User: How does a nanobody grip a patch of β-sheet where exposed leucine and methionine side chains lie among charges of both signs? That is the problem posed by my target, a DUF3168 domain-containing protein from Pseudomonadota.

Target: MTKVSVFPAIKNLLKENVTLYGFVPPDARPPYVVYEERGQTWGFPDVTRGTVSFGLKILSTYKGAQEINQMIALLKGKLEGCEVTLEPRLKGLFRFIHQDTEFKNDAITREAVLEFQLMVRK

Starting nanobody: QVQLVESGGGLVQAGGSLRLSCAASGSISGIYKMGWYRQAPGKQRELVATIKRSGSTNYADSVKGRFTISRDNAKNTVYLQMNSLKPEDTAVYYCRHIVVDGGIFYEYWGQGTQVTVSS

Expert: It has to cover the nonpolar surface while leaving nearby charges paired or in water. Every structure and effect described here is computed, not measured. Numbering runs sequentially along each chain.

Initially, the binder's Tyr32 and Lys33 in CDR1, Lys52 in CDR2 and Arg96 in CDR3 gather around target Glu80, Gly81 and Glu83. Further along CDR3, Val100 and Phe105 meet target Met119, Ile104 rests against target Arg49, and Glu107 pairs with target Lys91.

User: Would you expect Gly103 to Arg, in CDR3, to loosen this binder's hold?

Expert: Yes, the predicted hold loosens. The glycine only grazes target Thr51 and Met119. With arginine, the binder adopts a different pose, hydrogen bonding to the backbone of target Glu37 and Arg38. The new side chain also lies against Arg38, where like charges may repel. The starting design remains the current lead.

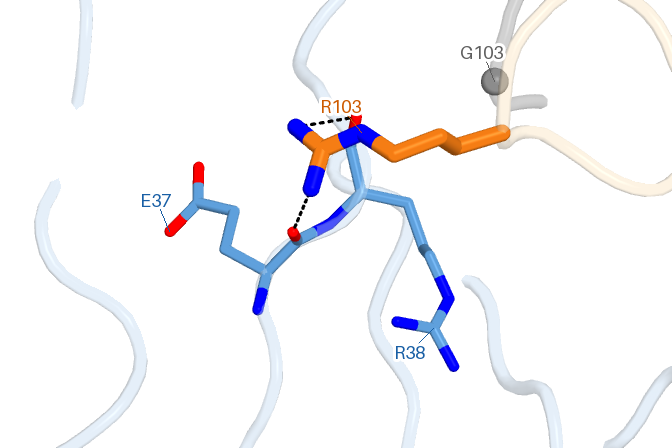
Gly103 to Arg near target Glu37 and Arg38, with the old binder laid onto the new pose; the old side chain is gray, the new one orange and target residues blue. These views use one predicted model apiece and draw its polar contacts as dashes; the text counts only contacts that most of the models share.

User: I only have budget for mutants that improve binding. Does Gly103 to Leu with Glu107 to Gly qualify?

Expert: It doesn't; predicted binding falls sharply, and no reliable pose emerges. Losing the salt bridge to target Lys91 could matter, as could replacing a flexible glycine with a bulky leucine, but the two effects cannot be separated.

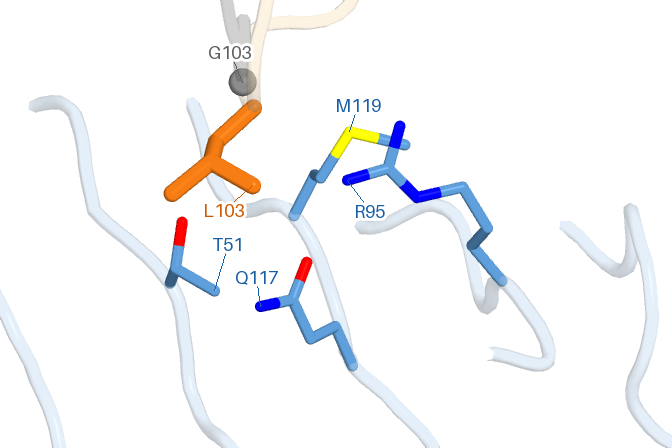
Gly103 to Leu, laid onto the earlier pose near target Thr51, Arg95, Gln117 and Met119.

User: How does Tyr32 to Phe stack up against the current lead?

Expert: Ahead of it in predicted binding. Tyrosine hydrogen bonds to target Glu80 and rests on Gly81 and Leu93; phenylalanine gives up that bond and nestles against all three. The hydroxyl may not repay the cost of shedding its water here. This mutant becomes the current lead.

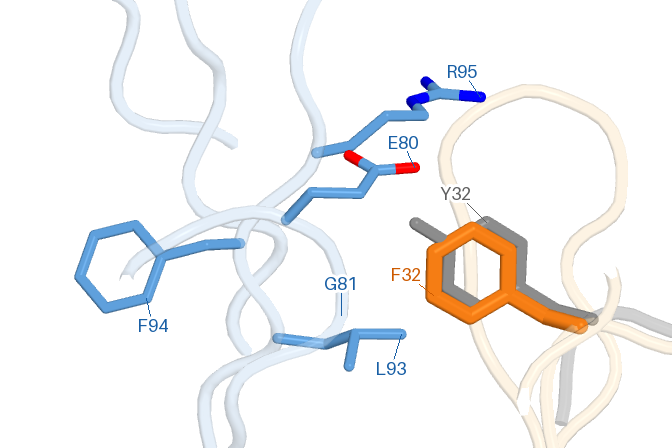
Tyr32 to Phe beside target Glu80, Gly81, Leu93 and Arg95.

User: Tell me whether Val100 to Tyr with Tyr106 to Lys gains or loses affinity.

Expert: It loses a great deal of predicted affinity and cannot be placed with confidence. In the current lead, Val100 sits against target Met119, while Tyr106 brushes target Arg49 and Arg121. A large ring might crowd the methionine, or the arginines might repel the lysine.

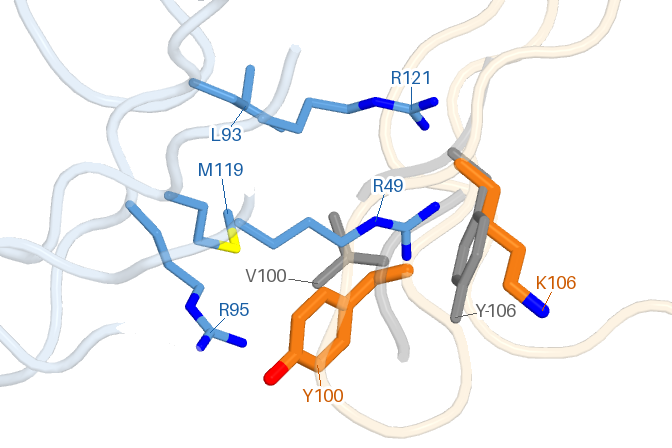
Val100 to Tyr and Tyr106 to Lys, laid onto the earlier pose near target Arg49, Met119 and Arg121.

User: Could Tyr106 to Asp with Glu107 to Ile weaken the interaction?

Expert: Unlikely; the pair is predicted to strengthen it. Asp106 forms salt bridges with target Arg49 and Arg121, which tyrosine hardly reaches. Ile107 gives up the bridge to target Lys91 and makes only glancing contact. Elsewhere, binder Ile98 settles onto target Glu83 and Leu93, while binder Phe32 leaves Glu80. The new charge pairing is a plausible cause, though the gain belongs to the substitutions jointly. Both carry forward into the current lead.

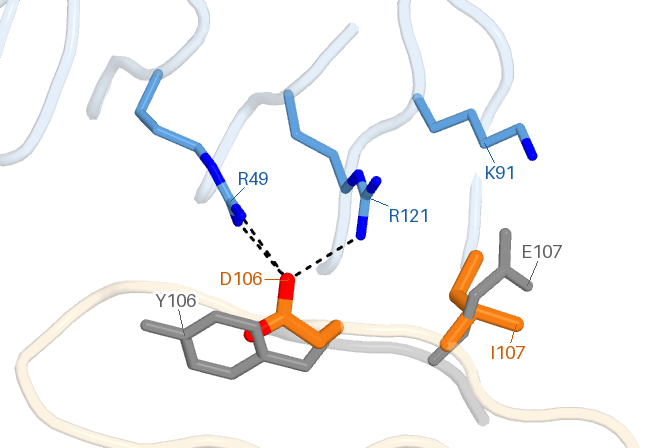
Tyr106 to Asp and Glu107 to Ile with target Arg49, Lys91 and Arg121.

User: Would you expect Phe32 to Met to loosen the hold?

Expert: No, the modelled hold is about the same. The ring now lies against target Gly81, Leu93 and Arg95, whereas methionine keeps only Leu93. That hydrophobic contact may be enough. The current lead keeps Phe32.

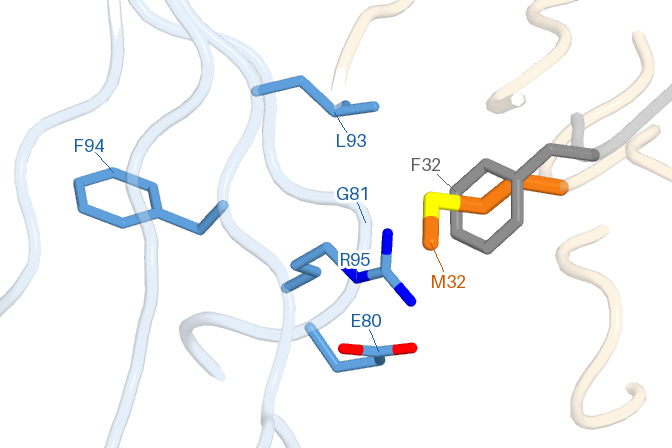
Phe32 to Met beside target Gly81, Leu93 and Arg95.

User: Does Ile98 to Ser, in CDR3, qualify for my budget?

Expert: It doesn't; computed binding drops steeply, leaving no trustworthy pose. Small, polar serine probably cannot replace the packing of isoleucine against target Glu83 and Leu93.

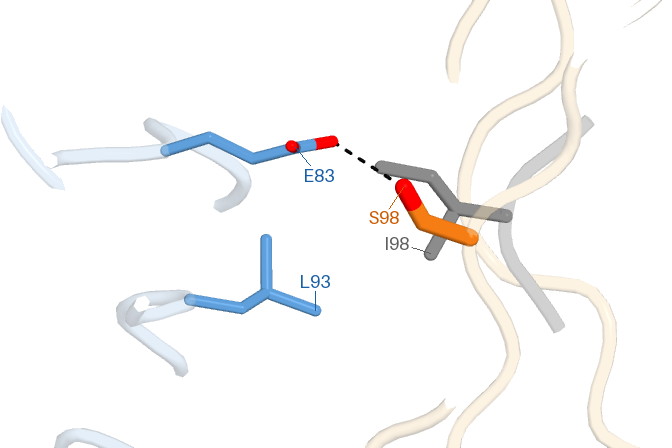
Ile98 to Ser with target Glu83 and Leu93.

User: How does Ile98 to Tyr compare with the current lead?

Expert: Far behind it in predicted binding, with its placement uncertain. The space that isoleucine occupies beside target Glu83 and Leu93 may not accept a long, rigid ring.

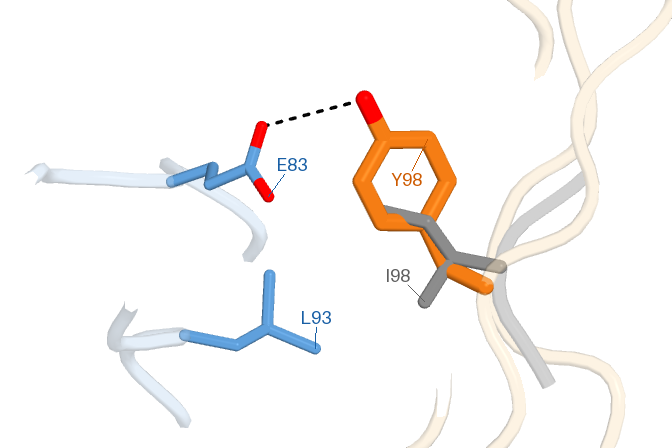
Ile98 to Tyr with target Glu83 and Leu93.

User: Tell me whether Phe105 to Asn gains or loses affinity.

Expert: It is predicted to lose heavily, and no convincing complex forms. Phe105 lies across target Lys91, Gly92, Leu93, Met119, Val120 and Arg121, while its backbone hydrogen bonds to Arg49 and Arg121. A small amide probably leaves much of that broad surface uncovered.

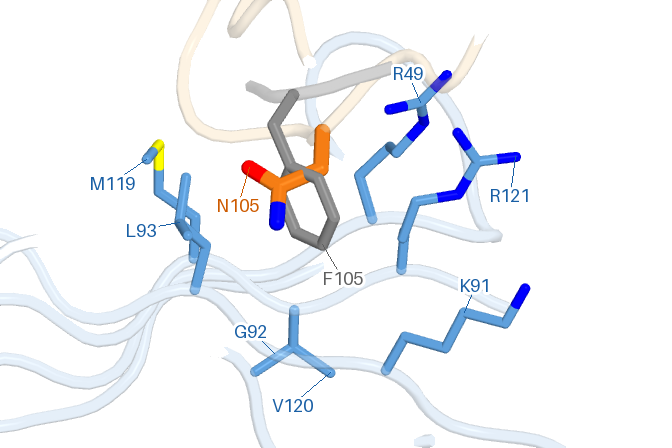
Phe105 to Asn, laid onto the earlier pose near target Lys91, Leu93, Met119 and Arg121.

User: Could Asp106 to Val weaken the interaction?

Expert: Yes, it is expected to weaken it greatly, and the pose becomes unreliable. Valine is similar in size but cannot form salt bridges with target Arg49 and Arg121. This single substitution suggests that the current lead depends on the carboxylate.

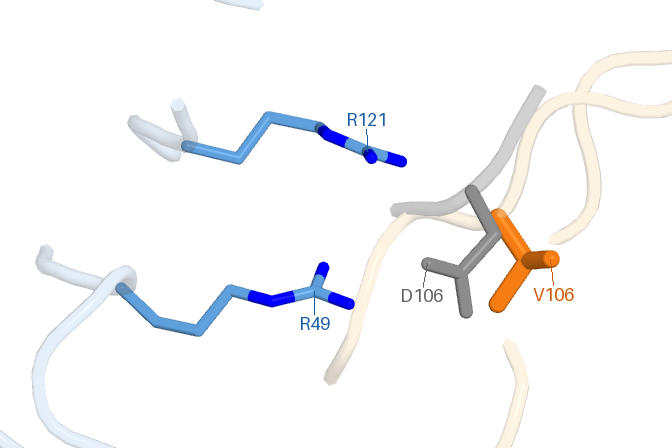
Asp106 to Val, laid onto the earlier pose beside target Arg49 and Arg121.

User: Would you expect Lys33 to Thr with Phe105 to Arg to loosen the hold?

Expert: Yes, the predicted hold loosens drastically, with no dependable pose. Lys33 normally pairs with target Glu83 and hydrogen bonds to the Gly81 backbone; threonine is short and uncharged. Arg105 would replace the ring with a positive charge near target Lys91 and Arg121. Either change could be responsible.

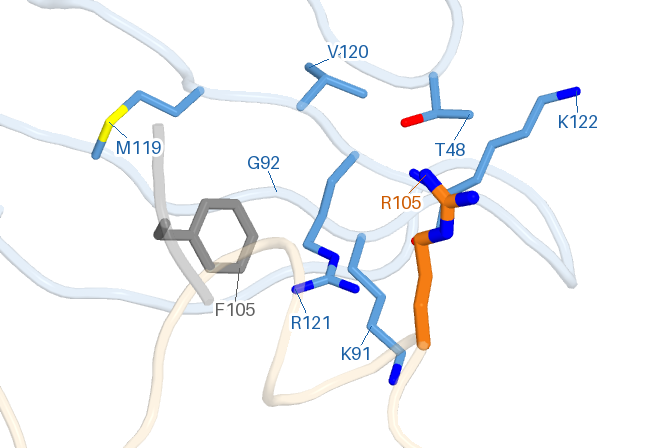
Phe105 to Arg, laid onto the earlier pose near target Lys91, Met119 and Arg121.

User: Does Phe105 to Leu earn a place in my budget?

Expert: It doesn't; modelled binding goes far down, and the binder's position is unclear. Leucine is hydrophobic too, so the surface spanning target Gly92, Leu93 and Met119 seems to need the breadth or flatness of the ring.

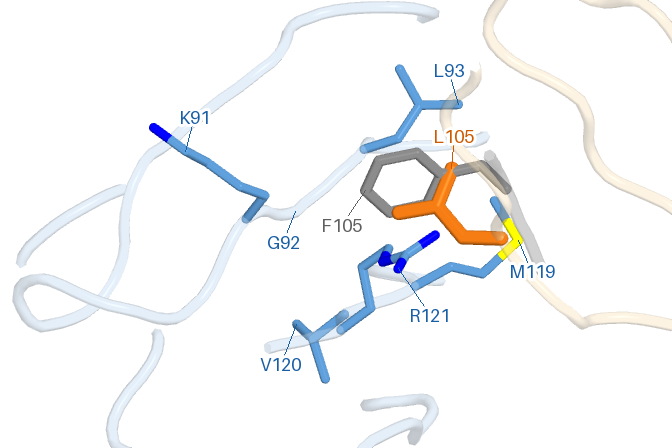
Phe105 to Leu with target Gly92, Leu93, Met119 and Arg121.

User: How does Phe32 to Tyr with Gly103 to Asn stack up against the current lead?

Expert: Roughly level in predicted binding. Tyr32 hydrogen bonds to target Glu80 and the Gly81 backbone, and still rests on Gly81 and Leu93, though no longer on Arg95. Where glycine makes little contact, Asn103 hydrogen bonds to target Arg95 and Gln117, and the binder's Gly102 backbone also bonds to Arg95. These bonds may merely replace ones made with water. Neither substitution is kept.

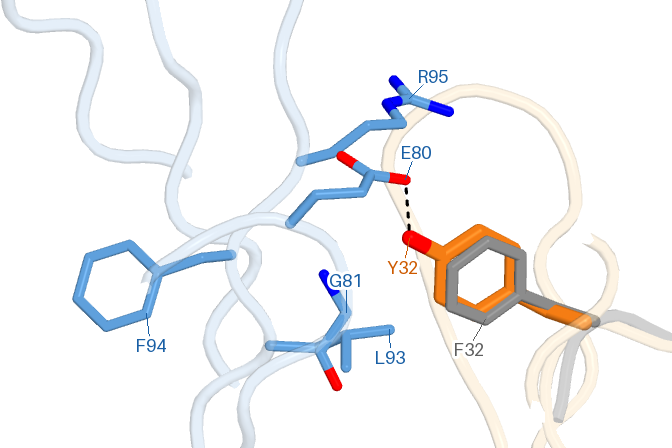
Phe32 to Tyr beside target Glu80, Gly81, Leu93 and Arg95.

User: Tell me whether Ile98 to Met gains or loses affinity.

Expert: It loses predicted affinity. Both side chains lie against target Glu83 and Leu93, so the contacts do not explain the difference. Perhaps the branched, less flexible isoleucine fits more snugly.

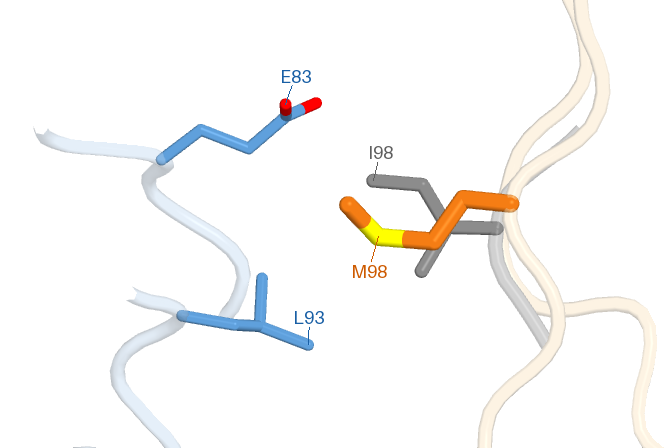
Ile98 to Met with target Glu83 and Leu93.

User: Could Gly103 to Arg weaken the interaction when made in the current lead?

Expert: Unlikely; it is predicted to stay similar. Like glycine, arginine here only skims target Thr51 and Met119. The same substitution shifts the starting design's pose, so the current lead may be better anchored. Gly103 stays.

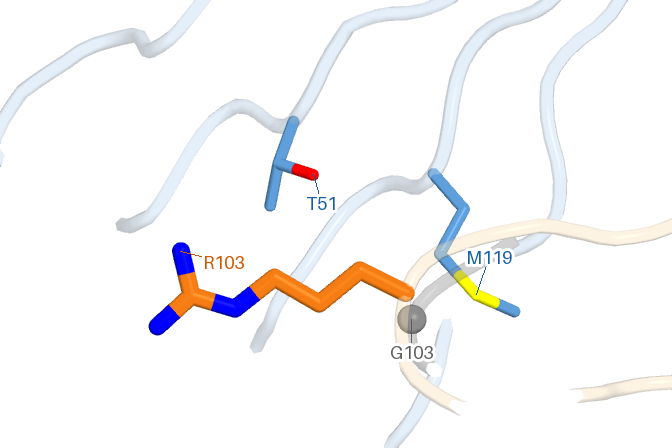
Gly103 to Arg near target Thr51 and Met119.

User: Would you expect Ile98 to Phe to loosen the hold?

Expert: Yes, the computed hold is much looser, without a credible pose. Phenylalanine fares like tyrosine, which suggests that the trouble beside target Glu83 and Leu93 is the ring's shape rather than a hydroxyl.

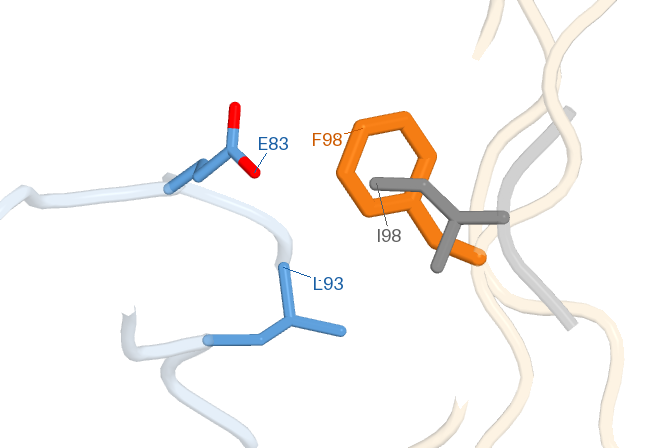
Ile98 to Phe with target Glu83 and Leu93.

User: Does Arg96 to Ala with Phe105 to Ser qualify as an improvement?

Expert: It doesn't; predicted binding falls a long way, and no clear arrangement emerges. The mutant removes both a salt bridge to target Glu83 and the ring covering target Leu93 and Met119. Losing Phe105 could be enough by itself, so the contribution of Arg96 remains unknown.

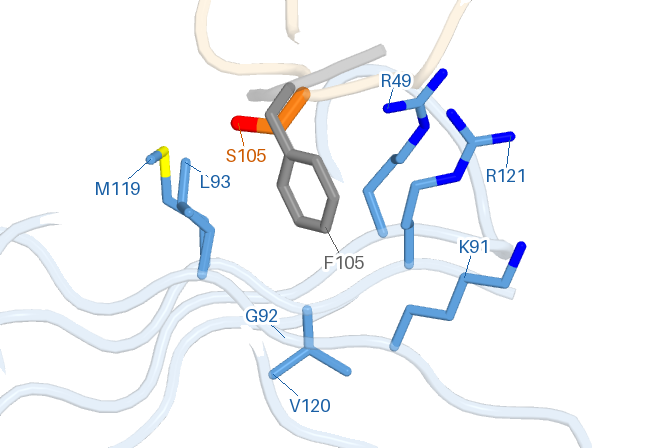
Phe105 to Ser, laid onto the earlier pose near target Lys91, Leu93, Met119 and Arg121.

User: Which design comes out best overall?

Expert: The one carrying Tyr32 to Phe, Tyr106 to Asp and Glu107 to Ile. Its predicted binding is far better than the starting nanobody's, although confidence in the modelled interface is moderate.

Final nanobody: QVQLVESGGGLVQAGGSLRLSCAASGSISGIFKMGWYRQAPGKQRELVATIKRSGSTNYADSVKGRFTISRDNAKNTVYLQMNSLKPEDTAVYYCRHIVVDGGIFDIYWGQGTQVTVSS

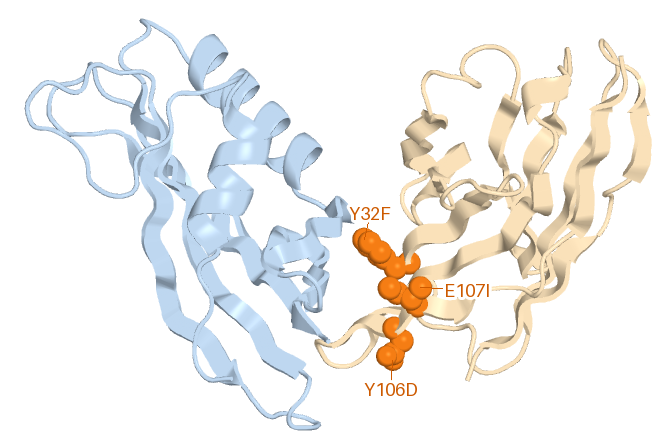
The final complex, with the target pale blue, the binder pale orange and the side chains that differ from the start as orange spheres.

User: What does this target want from a binder?

Expert: The predictions favor closely fitted hydrophobic side chains in CDR3, flanked by complementary charges. That means a phenylalanine ring at binder position 105 over target Leu93 and Met119, isoleucine at 98 against target Glu83 and Leu93, and aspartate at 106 facing target Arg49 and Arg121. The best design also keeps Lys33 and Arg96 paired with target Glu83, Lys52 bonded to the target's Glu80 backbone, and Val100 on target Met119, though none is tested alone.

There is more latitude at binder position 32, where methionine does about as well as phenylalanine, and at 103, where tolerance depends on the rest of the design. The salt bridge from 107 appears dispensable alongside Asp106.

The predictions argue against replacing Phe105, even with leucine, removing the charge at 106, or putting a small polar, aromatic or unbranched side chain at 98. Extra hydrogen bonds alone are no reason to expect tighter binding.